The surface this antibody Fv covers is a patchwork of helices and loops, with a short hydrophobic stretch set among arginines and acidic side chains. It belongs to a DUF4351 domain-containing protein from Actinomycetes.

Target sequence: MNADVLKNFEPQSNFAKTHLSKGRVAGEADALLRVLAARRIVVPDDVRGRIEGCEDLEQLGRWIDRAATAESMDDLFV

Starting design: VH: EVQLLESGGGLVQPGGSLRLSCAASGFTFSKKSMSWVRQAPGKGLEWVSAILRRGSYTYYADSVKGRFTISRDNSKNTLYLQMNSLRAEDTAVYYCAKELESYSAMDFWGQGTLVTVSS VL: DIQMTQSPSSLSASVGDRVTITCRASQSIKDYLNWYQQKPGKAPKLLIYAASKLESGVPSRFSGSGSGTDFTLTISSLQPEDFATYYCQQPRLYPITFGQGTKVEIK

The predicted pose of the binder on its target:
């Protein structure tokens, strides 16, 4: 596979980049909610809204990492 | 103005099935998590099942897991509980409840629908 | 699972009395504790959430306190309409659990 083929997998327009970023954010928010569900942690609707409304992929990633060992919602927001 | 109206209760034999419905109005149903809570005659409250606002996450008490299925249709503002393989100990008044945004408190409850499982 | 234990199971009181009901969780639930009132033949009604926050429309004679594992519901001056069964509930972890209830009866 040459370098030109690899470049063709990257987004080429602002529209495509914006939609990929929104997809990644939504995917990470869903992953966080799935981890919390697997751990049987109750997520109140306002906290769910905060997670679902977060546009910061690094913050969502940090929350996902914490959720892997959390005992409750409070452990995410330290 | 919030209203929750349960229906579908009745008399059923052990091993039978029932489907409960809860019609919701007066709030944005698609943004709220919902629960079913039951109360056997003369007994306390027992949480049965919960479903998140999008419907993709569901939770069950161990006593009903594998037999009951919670679901929702956000386009119809309706919550459901499919109850299969019913047993005498499932006899109760079944309430649907909406959660408050914070602390998952159940701030509104329906009037309840009676399910009786008896030969 | 988090067990919720209420005390007492029942009590008798007169109008005007100060009434206290306790609720203990089998493990810390921080301030994730709700209180409900239920009258015969009726659905439960939310009184207090987050251990101490009064739900809209609930009279100020009701108050809640506590955190961690020990919680108290207080009715500062019991009224005729307060004779009911009271339940605590933890919403922190699934399965959601209730206390067994405390029946408050007229003396």
């Amino acid at each position: 596979m040459n370098a030109d083929v690899l470049k063709n997998f990257e987004p080429q327009s602002n529209f495509a980049k914006t939609h990929l970023s929104k997809g990644r954010v939504a995917g990470e928010a869903d992953a966080l909610l799935r981890v919390l569900a697997a751990r049987r942690i109750v997520v109140p609707d306002d906290v769910r809204g905060r997670i679902e409304g977060c546009e910061d992929l690094e913050q969502l990633g940090r929350w996902i990492d914490r959720a892997a060992t959390a005992e409750s919602m409070d452990d995410l927001f330290v | 103005e919030v209203q929750l109206l349960e229906s579908g209760g009745g008399l059923v034999q052990p091993g039978g099935s029932l489907r409960l419905s809860c019609a919701a109005s007066g709030f944005t149903f698609s943004k709220k998590s919902m629960s079913w809570v039951r109360q056997a005659p003369g007994k306390g409250l027992e949480w049965v099942s919960a479903i998140l606002r999008r419907g993709s996450y569901t939770y069950y008490a161990d006593s009903v897991k594998g037999r009951f299925t919670i679901s929702r249709d956000n386009s119809k503002n309706t919550l459901y509980l499919q109850m299969n393989s019913l047993r005498a100990e499932d006899t109760a008044v079944y309430y649907c409840a909406k959660e408050l945004e914070s602390y998952s408190a159940m701030d509104f409850w329906g009037q309840g629908t009676l399910v009786t499982v008896s030969s | 699972d988090i067990q919720m234990t209420q005390s007492p199971s029942s009590l008798s009181a007169s109008v005007g009395d100060r009434v206290t009901i306790t609720c203990r969780a089998s493990q810390s639930i921080k301030d994730y504790l709700n209180w409900y009132q239920q009258k015969p033949g009726k659905a439960p009604k939310l009184l207090i959430y987050a251990a101490s926050k009064l739900e809209s429309g609930v009279p100020s004679r009701f108050s809640g306190s506590g955190s961690g594992t020990d919680f108290t519901l207080t009715i500062s001056s019991l009224q005729p309409e307060d004779f009911a069964t009271y339940y605590c509930q933890q919403p922190r972890l699934y399965p959601i659990t209730f206390g067994q209830g405390t029946k408050v009866e007229i003396k």

All structures here, and the binding effects judged from them, are computed rather than measured. Residues are numbered sequentially along each chain, and binder positions are marked VH or VL. Each round is compared with the reference, the best design so far.

## Round 1: VL Y94

Does Y to R at position 94 of VL reduce binding?

Result: Yes, it reduces predicted binding. The tyrosine lies against target R40, I41 and V42, and its backbone hydrogen-bonds to that of R40. The arginine variant cannot be placed reliably, so the cause is uncertain, but a positive charge is probably a poor substitute for a ring beside an arginine and hydrophobic side chains.

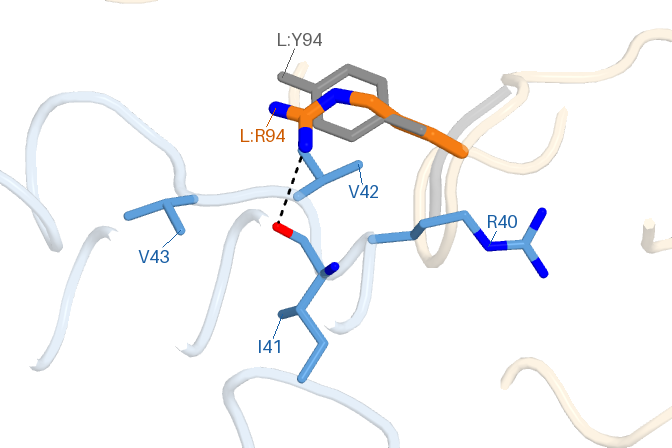
VL Y to R at position 94, with the old side chain gray, the new one orange, and target R40, I41, V42 and V43 blue. These views use one predicted model apiece and draw its polar contacts as dashes; a bond that most other predictions lack is treated as absent in the text.

## Round 2: VL Y32

Would the Fv bind better or worse after Y to H at position 32 of VL?

Result: Better, by prediction, and the mutation is kept. Histidine preserves the tyrosine's hydrogen bond to target D74 and also packs against that residue. The smaller polar ring may fit more snugly beside the acid.

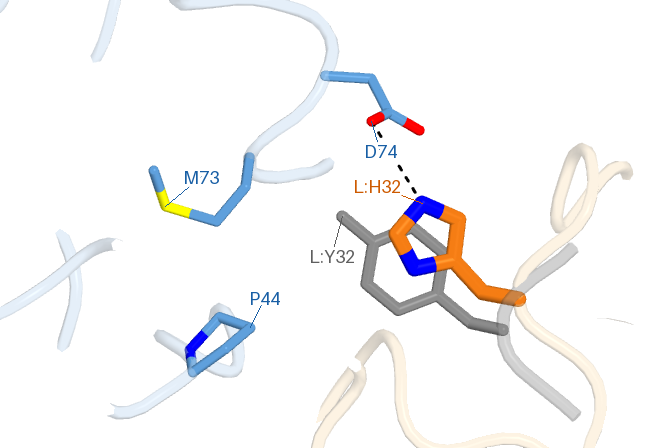
VL Y to H at position 32, with target P44, M73 and D74.

## Round 3: VH Y59

Is there any binding penalty from Y to R at position 59 of VH?

Result: Yes, a predicted penalty, so tyrosine stays. Its ring rests on target A37, a small nonpolar surface with little to offer a charged group. That explanation is tentative, since the variant yields no dependable model of the complex.

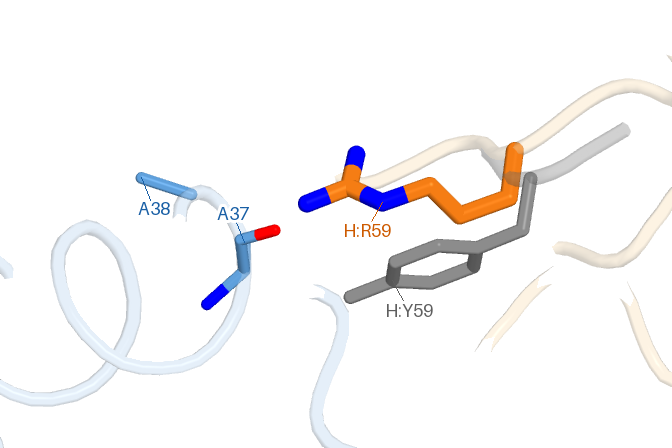
VH Y to R at position 59, with target A37 and A38.

## Round 4: VL P91

Suppose VL carried P to G at position 91. Would it make a poorer binder?

Result: Yes, a far poorer one in the prediction. Proline only grazes target V42, so direct contact hardly explains the drop, and the glycine variant has no trustworthy binding geometry. Removing the side chain may leave a gap or make CDR-L3 too flexible.

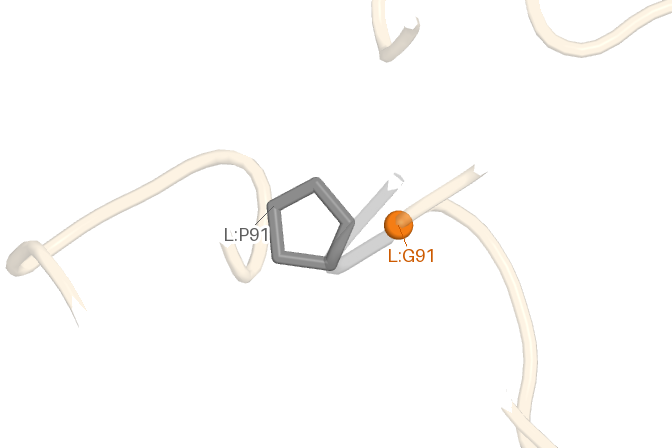
Close-up of VL P to G at position 91.

## Round 5: VL R92

Compared with the reference, does R to K at position 92 of VL improve binding?

Result: Yes, modelled binding improves, and lysine joins the reference. Arginine's salt bridge to target D74 and hydrogen bond to S72 are lost. Lysine keeps the backbone bond to target V42 and the packing on S72, and adds packing on E71.

Nearby, VL K30 trades packing on target D74 for a hydrogen bond to S72, VL D31 comes close to the like-charged target D74, and VH E101 stops packing on target D45. With such mixed changes, no single contact clearly explains the gain.

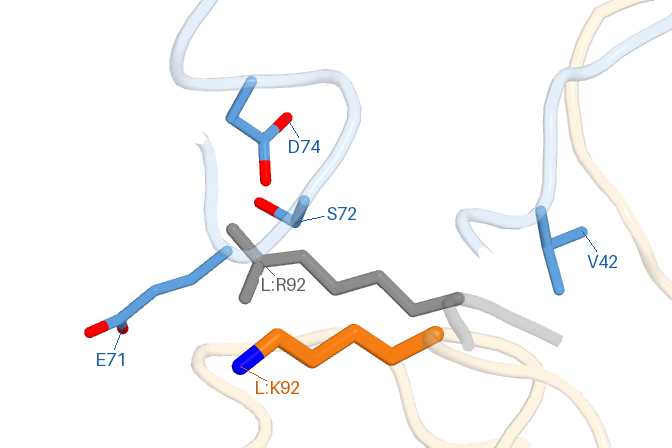
VL R to K at position 92, with target V42, E71, S72 and D74.

## Round 6: VL K92

Is K to F at position 92 of VL worth pursuing?

Result: Not for binding, which is predicted to be about unchanged, so lysine stays. Phenylalanine loses the contact with target E71 but still lies against S72 and keeps the backbone bond to V42. A positive charge appears to be optional here.

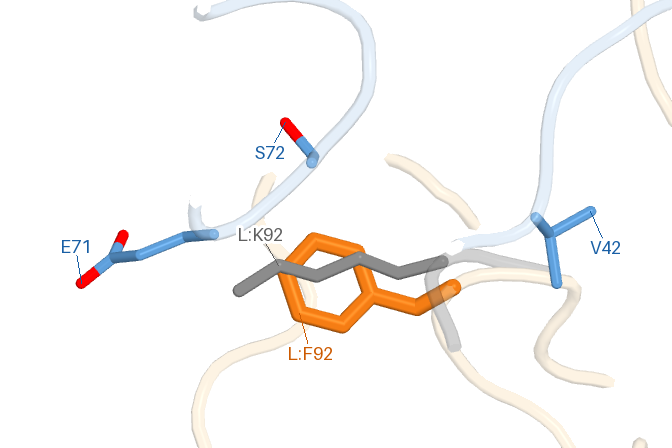
VL K to F at position 92, with target V42, E71 and S72.

## Round 7: VH L52

Does L to I at position 52 of VH reduce binding?

Result: No, it increases computed binding and is carried forward. Both side chains pack against target R48, and elsewhere VH Y59 loses its packing on target A37, so the contacts do not explain the improvement. Isoleucine branches closer to the backbone and might steady CDR-H2.

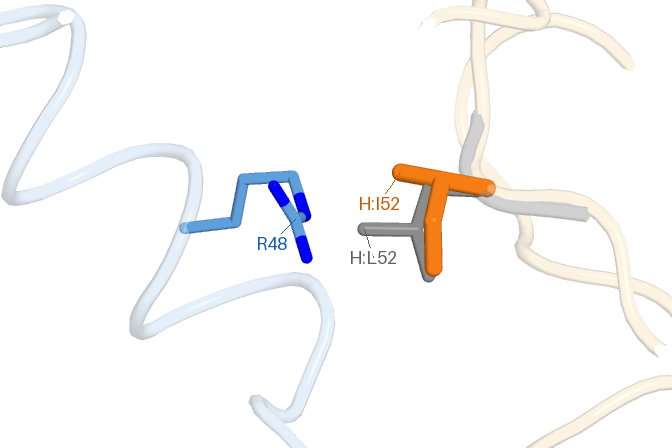
VH L to I at position 52, with target R48.

## Round 8: VH Y57

Would binding be better or worse after Y to F at position 57 of VH?

Result: Neither, it is expected to be similar, and tyrosine remains. Removing the hydroxyl costs a hydrogen bond to the backbone of target R34, while the ring still covers L33, R34 and A37. The ring seems to be the useful part.

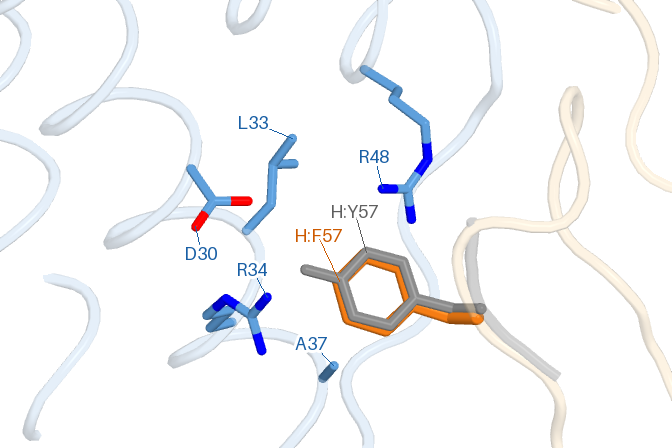
VH Y to F at position 57, with target D30, L33, R34, A37 and R48.

## Round 9: VH K31, VH S102 and VL Y94

Is there a penalty for combining K to R at position 31 and S to Q at position 102 of VH with Y to A at position 94 of VL?

Result: Yes, a large predicted penalty, and none is kept. Before and after, VH 31 only brushes target D45, and VH 102 skims P44 and D46. Alanine at VL 94 retains the backbone bond and packing with target R40 but no longer reaches I41 or V42. That lost hydrophobic cover is the likeliest cause, though the mutations are not tested separately and VH E101 also loses packing on target D46.

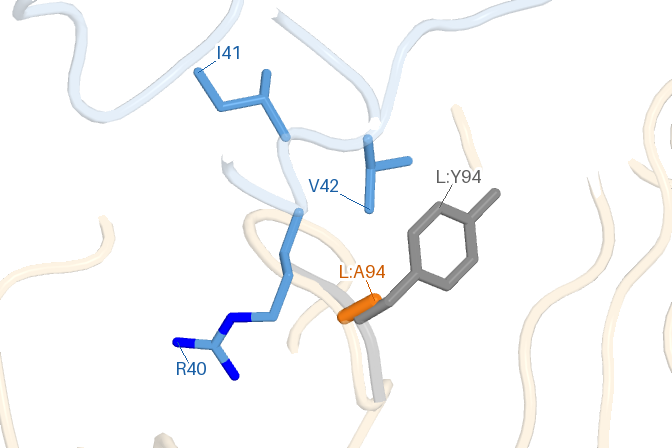
VL Y to A at position 94, with target R40, I41 and V42.

## Round 10: VH Y103, VL L93 and VL Y94

Suppose VH had Y to F at position 103, and VL had L to I at position 93 and Y to E at position 94. Would this be a poorer binder?

Result: Yes, it is predicted to be much poorer, so the reference stands. There, VH Y103 lightly touches target P44, VL L93 packs against target I41, and VL Y94 covers target R40 through V42. The variant's placement is too uncertain to read contacts from. Losing the VL 94 ring is again a suspect, but the other mutations may contribute.

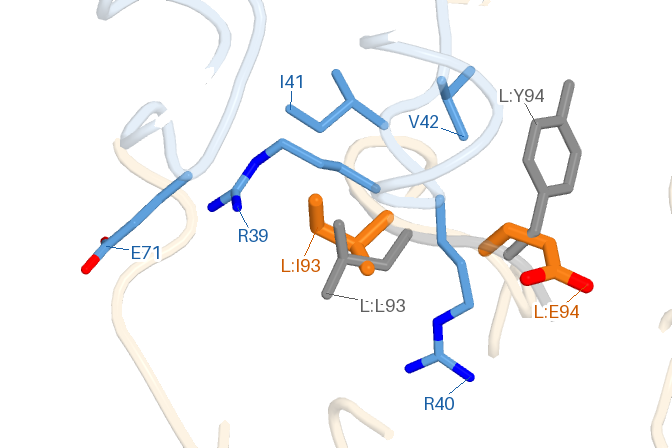
VL Y to E at position 94 and L to I at position 93, with target R39, R40, I41, V42 and E71.

## Round 11: VH R53

Does R to L at position 53 of VH improve on the reference?

Result: No, predicted binding declines, and arginine stays. Leucine packs against target R48 but gives up the salt bridge to E52. VH R54 loses its own bridge to target E52, and VH E101 its packing on target D46. The new nonpolar contact apparently cannot replace the charge pairing.

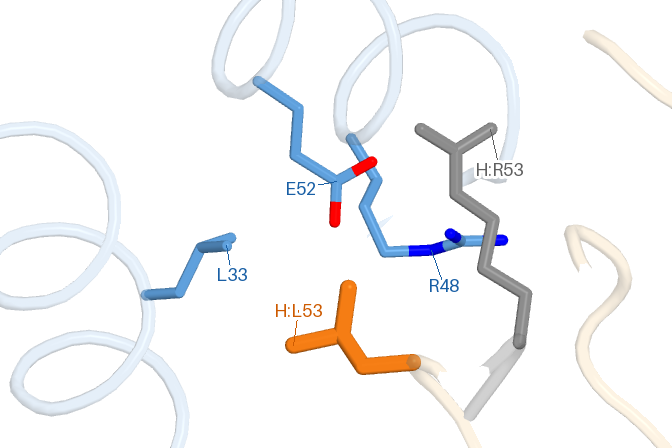
VH R to L at position 53, with the old binder overlaid on the new pose beside target L33, R48 and E52.

## Round 12: VH E101

Is E to S at position 101 of VH worth pursuing?

Result: Yes, it is predicted to bind better and becomes the reference. Serine keeps the backbone hydrogen bonds to target D45 and D46, though it gives up packing on D46. VH E99 also no longer sits close to target D45. Less repulsion between acids plausibly outweighs the losses, which include the contacts of VH Y57 with target R34.

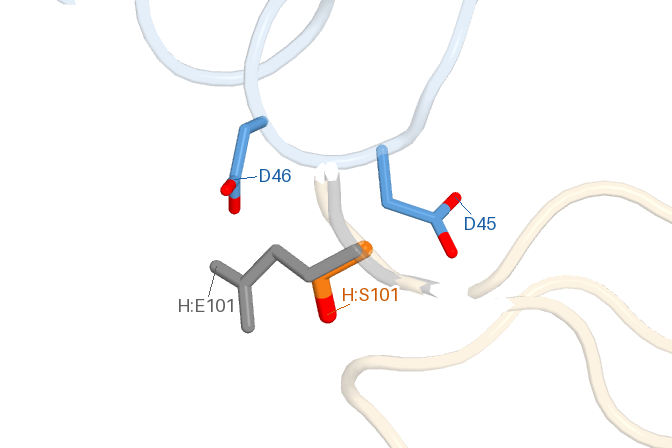
VH E to S at position 101, with target D45 and D46.

## Round 13: VL K30

Does K to R at position 30 of VL reduce binding?

Result: No, modelled binding holds, and the reference is unchanged. Lysine forms a salt bridge with target D75. Arginine keeps it, adding a bridge to E71 and a hydrogen bond to S72, while VH Y57 regains packing on target R34. The extra polar contacts may only repay the cost of displacing water.

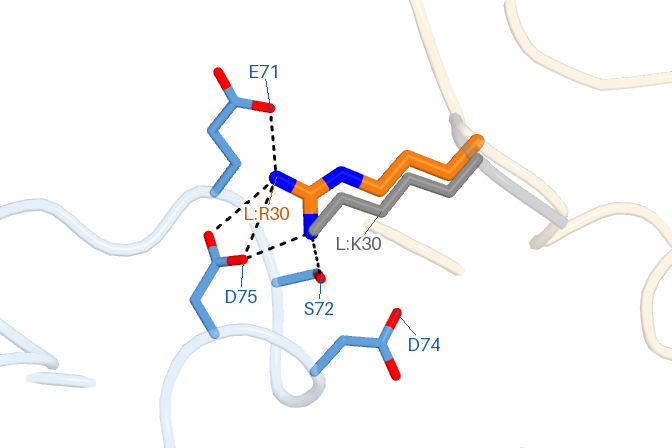
VL K to R at position 30, with target E71, S72, D74 and D75.

## Round 14: VL S52

Would the Fv bind better or worse after S to D at position 52 of VL?

Result: Neither, the prediction is much the same, so serine stays. Neither residue makes a lasting contact with the target from this CDR-L2 position, which probably explains why the added charge is tolerated.

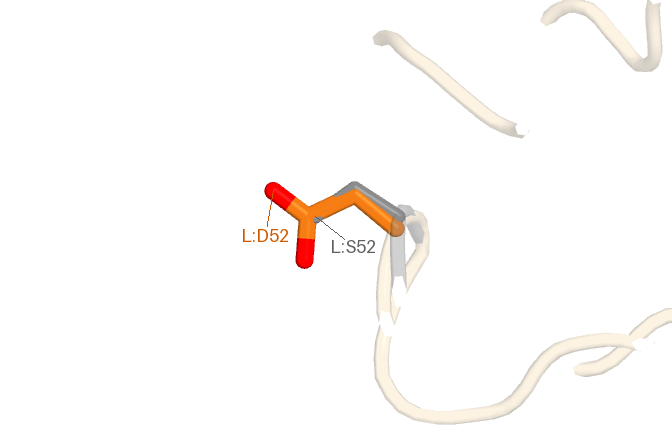
Close-up of VL S to D at position 52.

## Round 15: VH E99, VL K30 and VL P91

Is there any penalty from E to H at position 99 of VH, together with K to R at position 30 and P to I at position 91 of VL?

Result: None; it is a predicted bonus, and all three are kept. VL I91 packs against target V42, which proline hardly reaches. VL R30 retains the bridge to target D75 and adds one to D74, plus a hydrogen bond to S72. VH 99 has no stable target contact either way, though histidine removes a negative charge from a loop that faces acids.

Since the VL 30 mutation alone is neutral, the gain probably needs at least one of the others, but their shares cannot be separated.

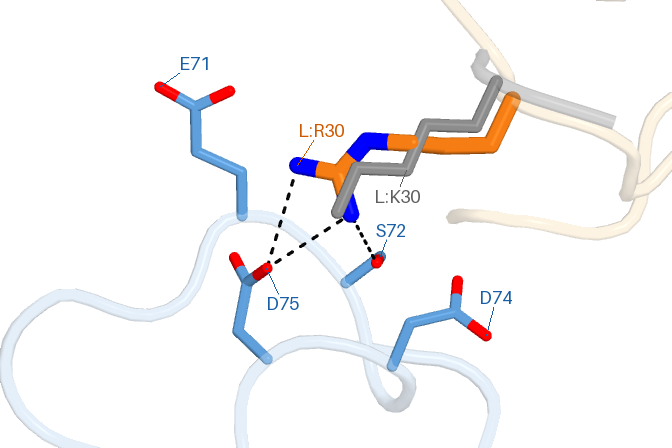
VL K to R at position 30, shown with target E71, S72, D74 and D75.

## What this target wants

The best design comes from round 15 and is predicted to bind far better than the start. It carries VH I52, H99 and S101, and VL R30, H32, I91 and K92.

Final design: VH: EVQLLESGGGLVQPGGSLRLSCAASGFTFSKKSMSWVRQAPGKGLEWVSAIIRRGSYTYYADSVKGRFTISRDNSKNTLYLQMNSLRAEDTAVYYCAKHLSSYSAMDFWGQGTLVTVSS VL: DIQMTQSPSSLSASVGDRVTITCRASQSIRDHLNWYQQKPGKAPKLLIYAASKLESGVPSRFSGSGSGTDFTLTISSLQPEDFATYYCQQIKLYPITFGQGTKVEIK

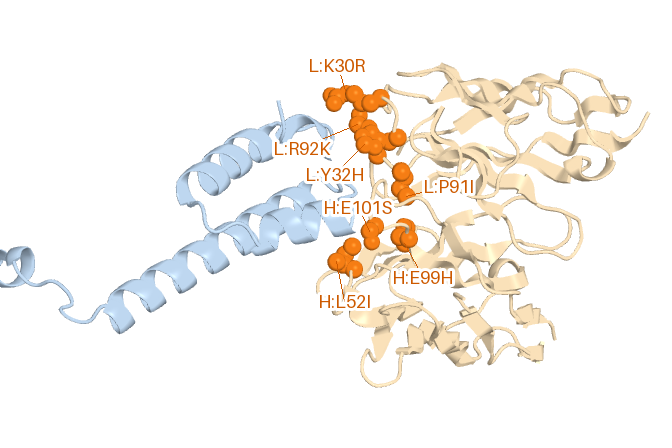
The whole final complex, with the target pale blue, the binder pale orange, and side chains that differ from the start as orange spheres.

Along the target loop from R40 to V42, the predictions favor backbone hydrogen bonds from VL 92 and 94, with hydrophobic cover from VL Y94, L93 and probably I91. At VL 92, lysine does better than arginine, and phenylalanine about as well as lysine.

Facing the target's acids, they favor positive or neutral polar side chains: VH R53 for target E52, VL H32 for target D74, and a basic residue at VL 30 for target D75. VH S33 hydrogen-bonds to target D45, and a small neutral residue at VH 101 suits the backbone bonds to target D45 and D46. On the helices, they favor VH I52 against target R48 and an aromatic ring at VH 57 over target L33 and A37.

The predictions argue against replacing VL Y94 with a charged or tiny residue, and against glycine at VL 91, arginine at VH 59, leucine at VH 53 and glutamate at VH 101.